# Mutating a minibinder against a bacterial DUF302 protein

The starting design is an 82-residue helical minibinder that rests its third and fourth helices against a bacterial DUF302 domain-containing protein. All structures and effects on binding described here come from computation, not experiment.

Target sequence: MQQLDYTVETKNNFEDTVISIEAKAQEKGFRVLAVHDVKATLESKGFNRDPLTIIEICNAKYASEVLAKDIKLALMLPCPICVYVEDNKTFISAMRPAAIPDFFPEADIKTIADEVDKIVVSILDEIK

Starting design: GESEEEQLSVLPEELREKYEAVAELIEEKAGKGDPEAEEELRSFLREAMLYIEEKIENEEDREKGKKALRRLKQAYRELARQ

Modelled complex:
């Protein structure tokens, strides 16, 4: 069974880690579509939490290829990478693209998903 | 602490020039809600962070560079809240 997430601890501080993920994703051919500061958003509405930022990355070529196979794959795009603080440690967690084909067995996307998965894992590994 | 000039000294001239250009754009546009200031800031931060992490070997110099980036980001936050 394919794991849903790939999660690593980093020694870099939270804010630097967010910038590093964005920079590395861009270097590897992904566009950063959005960066959601979840802690700030929740605090503006009166809810407290430790830092959490969600970074949405996408590559137009891979996105176009999977959408041509099954439009419902839009539900799995863009790829989320989360940076969060837990017990004063900073973590990076990405949903594994390699897990997606299990939910779309007829779409014939395993090769694409595995290729994107390697890139996402490398982003996290090169920053940690 | 360290001065801004000391922190910027670890970056190549091209990045120092971009830092100054972004700082001017932030002063001009961040308080007006113009998205250009944020877009240019984030583009610069990505480029500079990649340089710091890939080209600067000395850990103290890496930290100086990162402090300069945090200073610029904080300046944006303060002006954007006005």
């Amino acid at each position: 069974m394919q794991q849903l997430d790939y999660t690593v601890e980093t020694k870099n501080n939270f804010e630097d880690t967010v910038i590093s993920i964005e920079a590395k994703a861009q270097e590897k051919g992904f566009r950063v579509l959005a960066v959601h500061d979840v802690k700030a958003t929740l605090e503006s509405k009166g809810f407290n939490r430790d830092p959490l930022t969600i970074i949405e990355i996408c590559n137009a070529k891979y996105a176009s290829e999977v959408l041509a196979k099954d439009i419902k794959l839009a539900l799995m795009l863009p790829c989320p990478i989360c940076v969060y603080v837990e017990d004063n440690k900073t973590f990076i967690s990405a949903m594994r693209p390699a897990a997606i084909p299990d939910f779309f067995p007829e779409a014939d996307i395993k090769t694409i998903a595995d290729e994107v998965d390697k890139i996402v894992v490398s982003i996290l590994d090169e920053i940690k | 602490g360290e001065s801004e000039e000391e922190q910027l000294s670890v970056l190549p001239e091209e990045l120092r020039e971009k830092y100054e250009a972004v700082a001017e754009l932030i002063e001009e546009k961040a308080g007006k809600g113009d998205p250009e200031a944020e877009e240019e800031l984030r583009s610069f931060l990505r480029e500079a962070m990649l340089y710091i992490e890939e080209k600067i070997e000395n850990e103290e110099d890496r930290e100086k560079g990162k402090k300069a980036l945090r200073r610029l980001k904080q300046a944006y936050r303060e002006l954007a809240r006005q």

The binder's third helix follows a helical stretch of the target. Leu45 and Met49 cover target Ile19, with Met49 also reaching Asp16 and Ser20, and Leu50 lies against target Glu27. Binder Arg42 and Arg46 form salt bridges with target Glu22, and touch Val35 and Ala23 respectively. Binder Glu53 hydrogen-bonds to target Ser20, while binder Glu54 pairs with Lys24 but sits near the like-charged Glu27.

From the binder's fourth helix, Lys66 leans on target Asp16, Arg70 forms a salt bridge with that same aspartate, and Arg77 pairs with target Glu15. Each trial is compared with the parent sequence, meaning the best design up to that point.

## Trial 1: K73L

K73L is expected to help binding greatly. Lys73, on the binder's fourth helix, only grazes target Glu15 and Ile19, and leucine keeps just a light touch on Glu15. New contacts appear elsewhere, between binder Arg46 and target Gln26 and between binder Arg70 and target Asp16. Lysine makes no salt bridge here, so a compact nonpolar replacement may spare the cost of sheltering an unpaired charge and let its neighbors settle. The mutation enters the parent sequence.

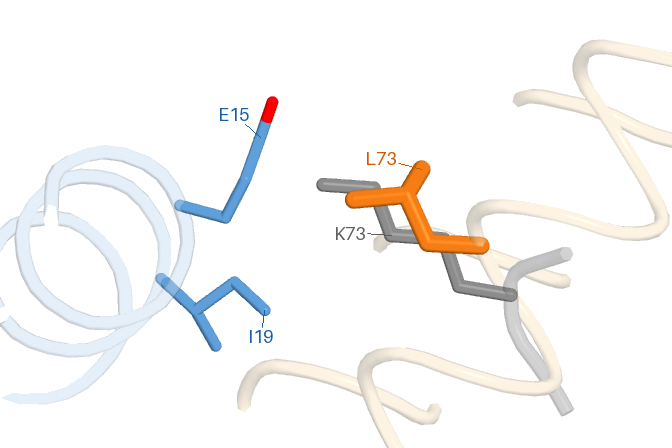
K73L beside target Glu15 and Ile19, with the old side chain in gray, the new one in orange and target residues in blue. Dashes in these pictures mark polar contacts in a single prediction; a bond that most other predictions lack is treated as absent in the text.

## Trial 2: L45M

This mutation is expected to hurt. At position 45 of the binder's third helix, methionine meets target Ile19 just as leucine does, but binder Arg70 loses its close packing with target Asp16. The longer, more flexible chain may fit less snugly against the isoleucine. Leu45 stays.

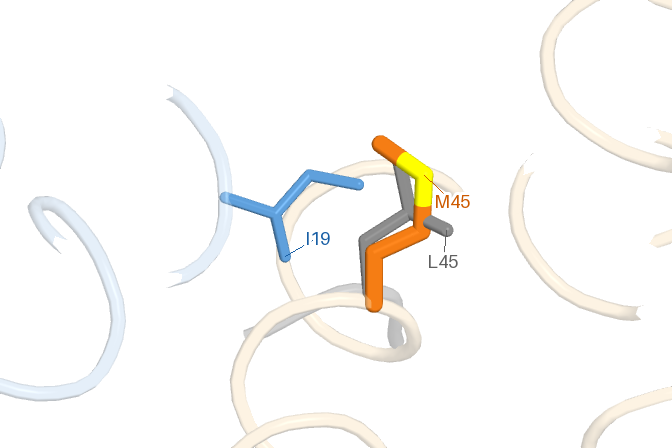
L45M with target Ile19.

## Trial 3: M49W

Tryptophan at binder position 49 is expected to hurt binding. It covers the same target residues that methionine now does, Asp16, Ile19, Ser20 and Ala23, and adds a hydrogen bond to Ser20. However, binder Glu53 loses its own bond to that serine, and binder Lys66 and Glu63 are no longer close to target Asp16. The rigid ring seems to make its contacts at its neighbors' expense, and Met49 is retained.

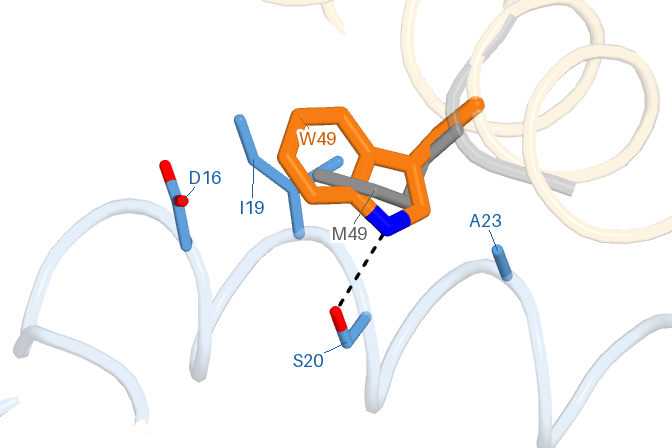
M49W among target Asp16, Ile19, Ser20 and Ala23.

## Trial 4: M49Y

M49Y is expected to hurt badly. Methionine's broad contact with the target helix gives way to a model in which the binder cannot be placed reliably. Tyrosine is smaller than tryptophan yet fares worse, so bulk alone is not the explanation. This central spot may need a chain that can bend around the target's surface. The parent sequence is unchanged.

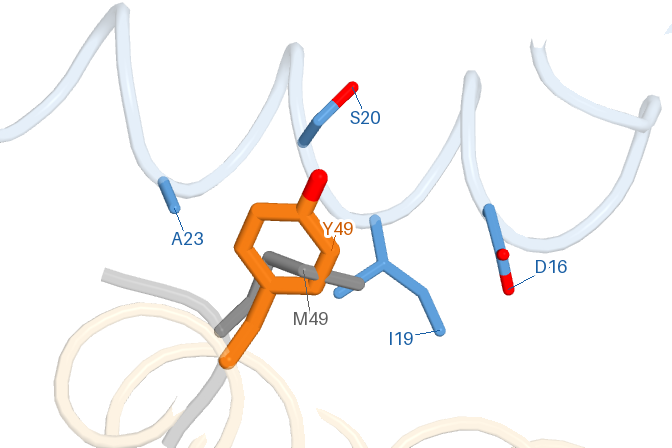
M49Y with target Asp16, Ile19, Ser20 and Ala23.

## Trial 5: L50F

The expectation for L50F is that it helps. Both side chains extend from the binder's third helix to lie against target Glu27. Glutamate has a nonpolar stem beneath its charged tip, and a flat ring may cover that stem better, although no new partner appears to confirm this. Phe50 is carried forward.

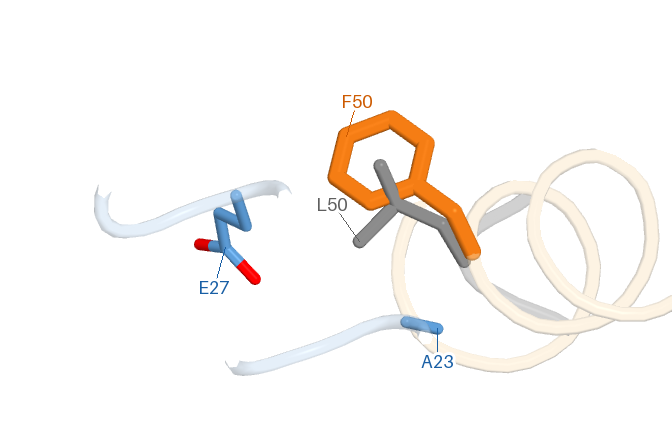
L50F near target Ala23 and Glu27.

## Trial 6: R77K/L79K

Together, these mutations in the binder's fourth helix are expected to help. Arg77 by now forms salt bridges with target Glu15 and Asp37, and lysine preserves both. Position 79 has no consistent contact with the target as either leucine or lysine. The contacts therefore do not explain the gain, and neither mutation can be credited alone. Both join the parent sequence.

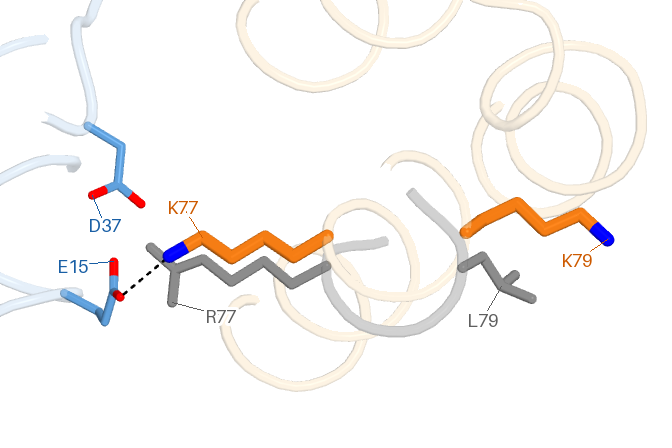
R77K/L79K, shown with target Glu15 and Asp37.

## Trial 7: L73I

Swapping binder Leu73 for its isomer is expected to hurt. In the parent sequence leucine now rests against target Glu15, whereas isoleucine contacts Ile19 instead. Isoleucine branches closer to the backbone and is less comfortable in a helix, which suggests that shape matters here as well as hydrophobicity. Leucine remains.

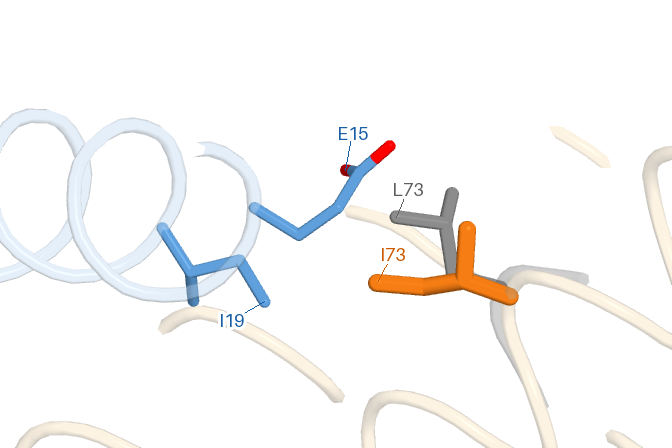
L73I with target Glu15 and Ile19.

## Trial 8: L45D

L45D is expected to hurt severely. Binder Leu45 gives target Ile19 a nonpolar partner, and with aspartate there the model finds no dependable binding arrangement. A carboxylate is costly to strip of water, and it would face both a hydrophobic side chain and a largely acidic surrounding surface. The mutation is dropped.

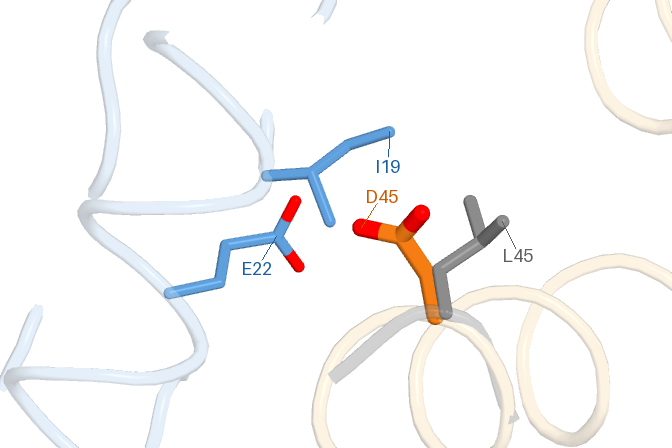
L45D laid onto the parent's pose, near target Ile19 and Glu22.

## Trial 9: L45M

In the updated parent sequence, L45M is again expected to hurt. The binder's methionine still reaches target Ile19, and this time no contact is lost elsewhere. The change at binder Arg70 in trial 2 is thus unlikely to be the whole explanation, and a subtler difference in fit is plausible. Leu45 is kept.

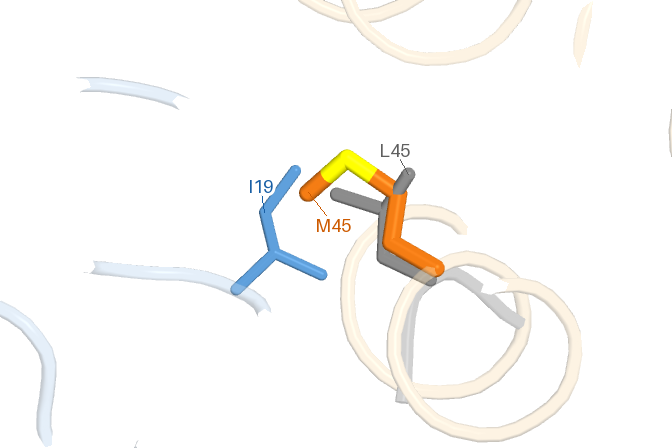
L45M against target Ile19.

## Trial 10: E53L

Leucine at position 53 of the binder's third helix is expected to hurt a great deal. Glutamate accepts a hydrogen bond from target Ser20, which leucine cannot do, and the variant's placement becomes uncertain. The serine hydroxyl probably needs a polar partner when the binder covers it. Glu53 stays.

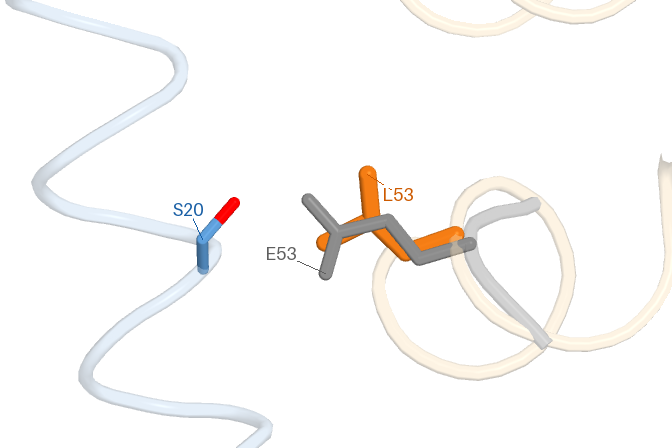
R70 aside, this view shows only E53L laid onto the parent's pose, beside target Ser20.

## Trial 11: R70L

R70L is expected to hurt substantially. Binder Arg70 lies along target Glu15 and Asp16 and forms a salt bridge with the latter. With leucine, no trustworthy complex emerges. Arginine offers both reach and positive charge, which likely suit this acidic end of the target helix far better than a short hydrocarbon does. The arginine is retained.

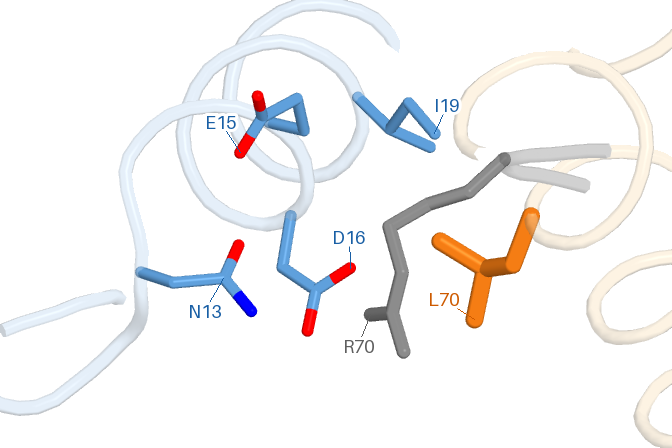
R70L with target Asn13, Glu15, Asp16 and Ile19.

## Trial 12: K77M

Binding is expected to be hurt sharply by K77M. Binder Lys77 links target Glu15, in a helix, with Asp37, in a strand, through salt bridges. Methionine is similarly long and flexible but uncharged, and it leaves the binder without a well-defined position. Since both arginine and lysine make these bridges, positive charge appears to be the requirement. Lys77 stays.

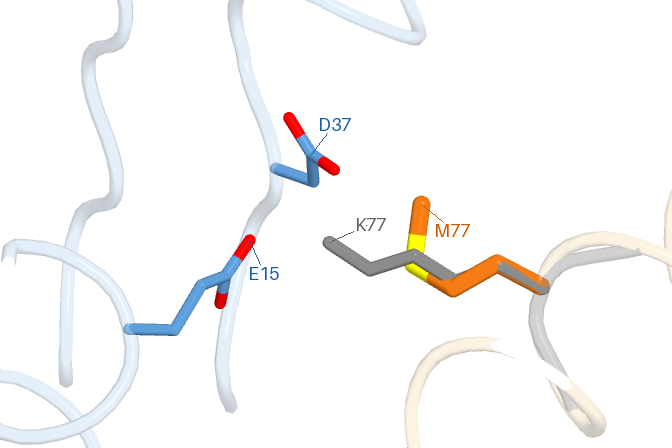
K77M laid onto the parent's pose, with target Glu15 and Asp37.

## Trial 13: F50Y

F50Y is expected to make little difference. Tyrosine lies against target Glu27 as phenylalanine does, while binder Arg46 loses contact with target Ala23 and binder Arg70 with target Glu15. The ring seems to be the useful feature, with the hydroxyl merely tolerated. The parent sequence keeps Phe50.

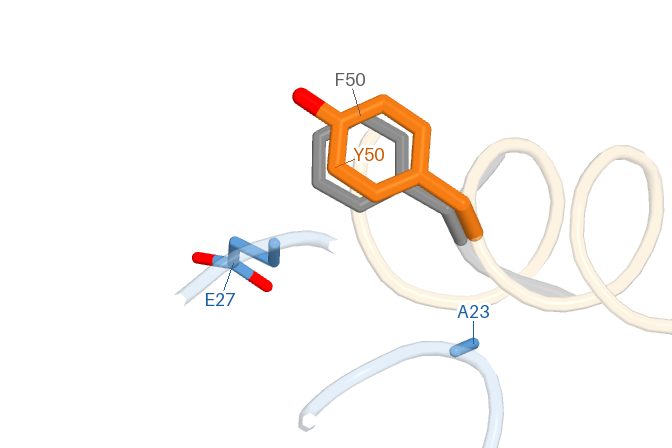
F50Y near target Ala23 and Glu27.

## Trial 14: K66E

Reversing the charge at binder position 66 is expected to hurt heavily. Lysine sits against target Asp16, and with glutamate the model cannot settle on how the proteins meet. Although Lys66 forms no salt bridge, binder Glu63 already lies close to that aspartate, so another negative charge probably adds repulsion. The mutation is discarded.

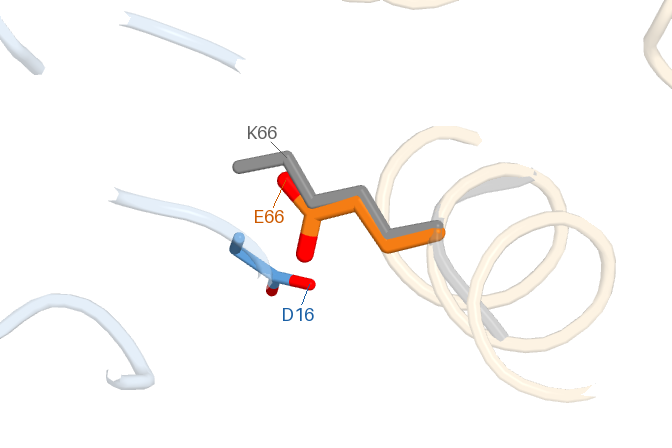
K66E laid onto the parent's pose, next to target Asp16.

## Trial 15: L45A

L45A is expected to hurt markedly. The binder's alanine still touches target Ile19, but binder Lys77 loses its salt bridge to target Asp37. A methyl group likely leaves space unfilled and lets the interface shift. Taken with methionine and aspartate, this points to a need for a nonpolar side chain of leucine's size and shape, and Leu45 remains.

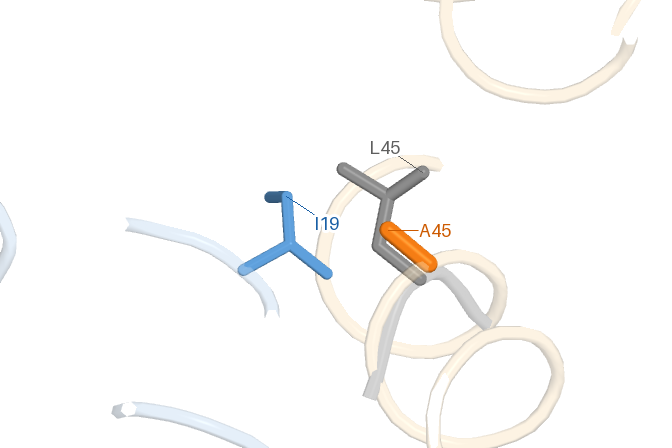
L45A beside target Ile19.

## Trial 16: E54W/K66H

This pair is expected to hurt considerably. In the parent sequence, binder Glu54 pairs with target Lys24 while lying near Glu27, and binder Lys66 contacts target Asp16. The double mutant has no reliable modelled arrangement. Tryptophan removes a possible repulsion but also the salt bridge, and histidine is shorter than lysine and mostly neutral. Either or both could be responsible, and neither is kept.

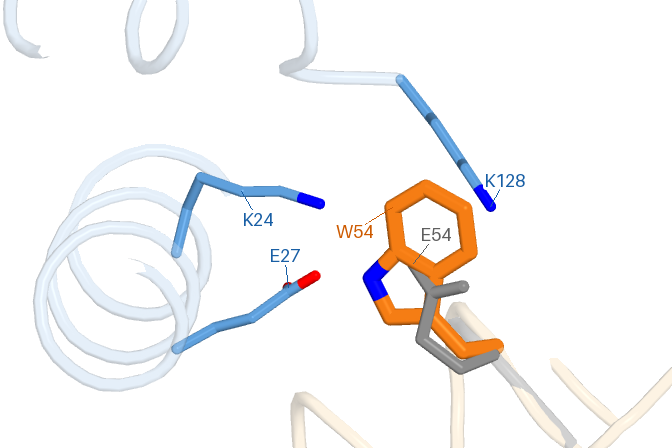
E54W laid onto the parent's pose, with target Lys24, Glu27 and Lys128.

## Trial 17: R46L

The mutation R46L is expected to hurt greatly. From the binder's third helix, Arg46 contacts target Glu22, Ala23 and Val32, forming a salt bridge with Glu22 and a hydrogen bond with Gln26. Leucine leaves the binder's position in doubt. It could plausibly replace some of the packing, but neither polar interaction. Arg46 stays.

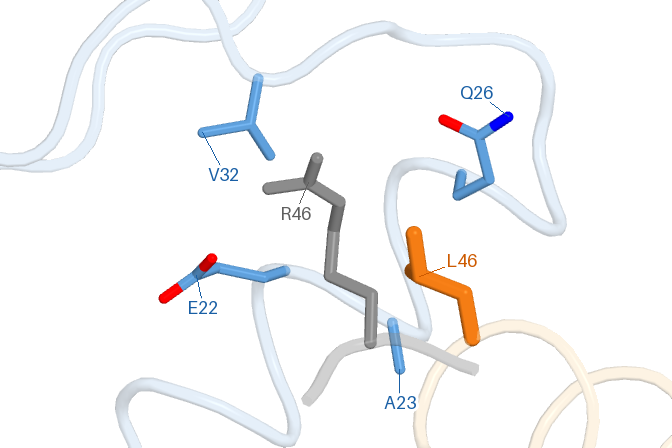
R46L among target Glu22, Ala23, Gln26 and Val32.

## Trial 18: L73Y

Tyrosine at binder position 73 is expected to hurt a lot. Where leucine rests on target Glu15, the ring reaches Val18, Ile19 and Glu22 and hydrogen-bonds to Glu22. Meanwhile, binder Arg46 loses target Val32, and binder Lys77 loses its salt bridge to Glu15. As with tryptophan at position 49, a side chain can gain contacts while apparently disturbing more valuable ones. Leu73 is kept.

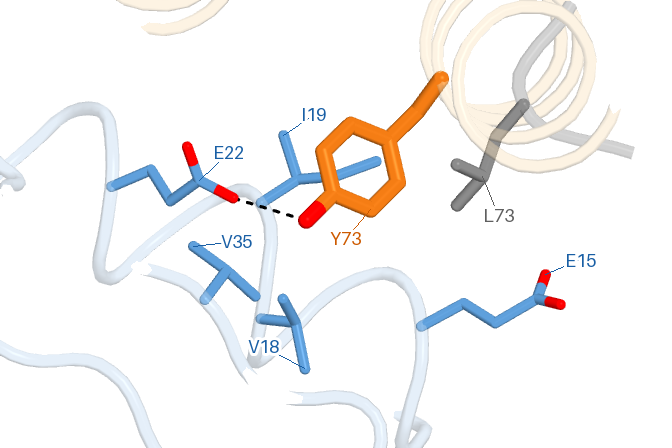
L73Y with target Glu15, Val18, Ile19, Glu22 and Val35.

## The final design

The best design overall comes from trial 6 and carries L50F/K73L/R77K/L79K. Its interface is modelled with confidence, and it is predicted to bind far better than the starting design.

Final sequence: GESEEEQLSVLPEELREKYEAVAELIEEKAGKGDPEAEEELRSFLREAMFYIEEKIENEEDREKGKKALRRLLQAYKEKARQ

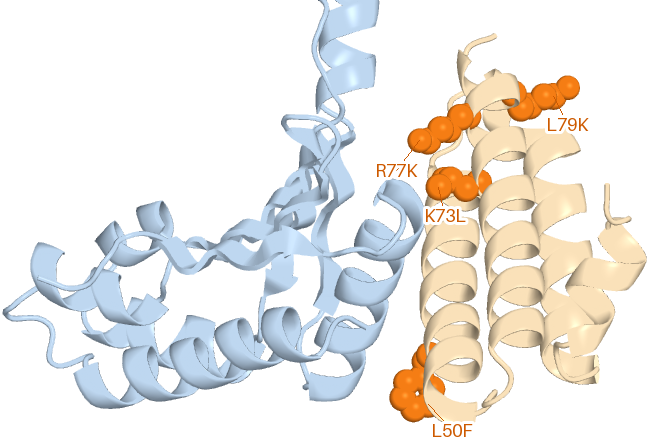
The final complex, with the target in pale blue, the binder in pale orange and side chains that differ from the start as orange spheres.

## What this target wants from a binder

The predictions favor a closely fitted nonpolar center over target Ile19, with leucine at binder position 45 and flexible methionine at 49. Beside it they favor leucine at 73, near target Glu15, and an aromatic ring at 50, against target Glu27, where phenylalanine and tyrosine do about equally well.

Around that center, they favor long, positive side chains facing the target's acids: binder Arg46 at Glu22, Lys66 and Arg70 at Asp16, and Lys77 between Glu15 and Asp37. Binder Glu53 supplies a polar partner for target Ser20. Binder Arg42 and Glu54 also make salt bridges, to target Glu22 and Lys24, but their individual worth is untested, as is that of Lys79.

The predictions disfavor nonpolar replacements at binder positions 46, 53, 70 and 77, negative charge at 45 or 66, and shrinking or lengthening Leu45. They also disfavor aromatic rings at 49, and lysine, isoleucine or tyrosine at 73. Across this site, they reward side chains that fit without disturbing the surrounding salt bridges and hydrogen bonds.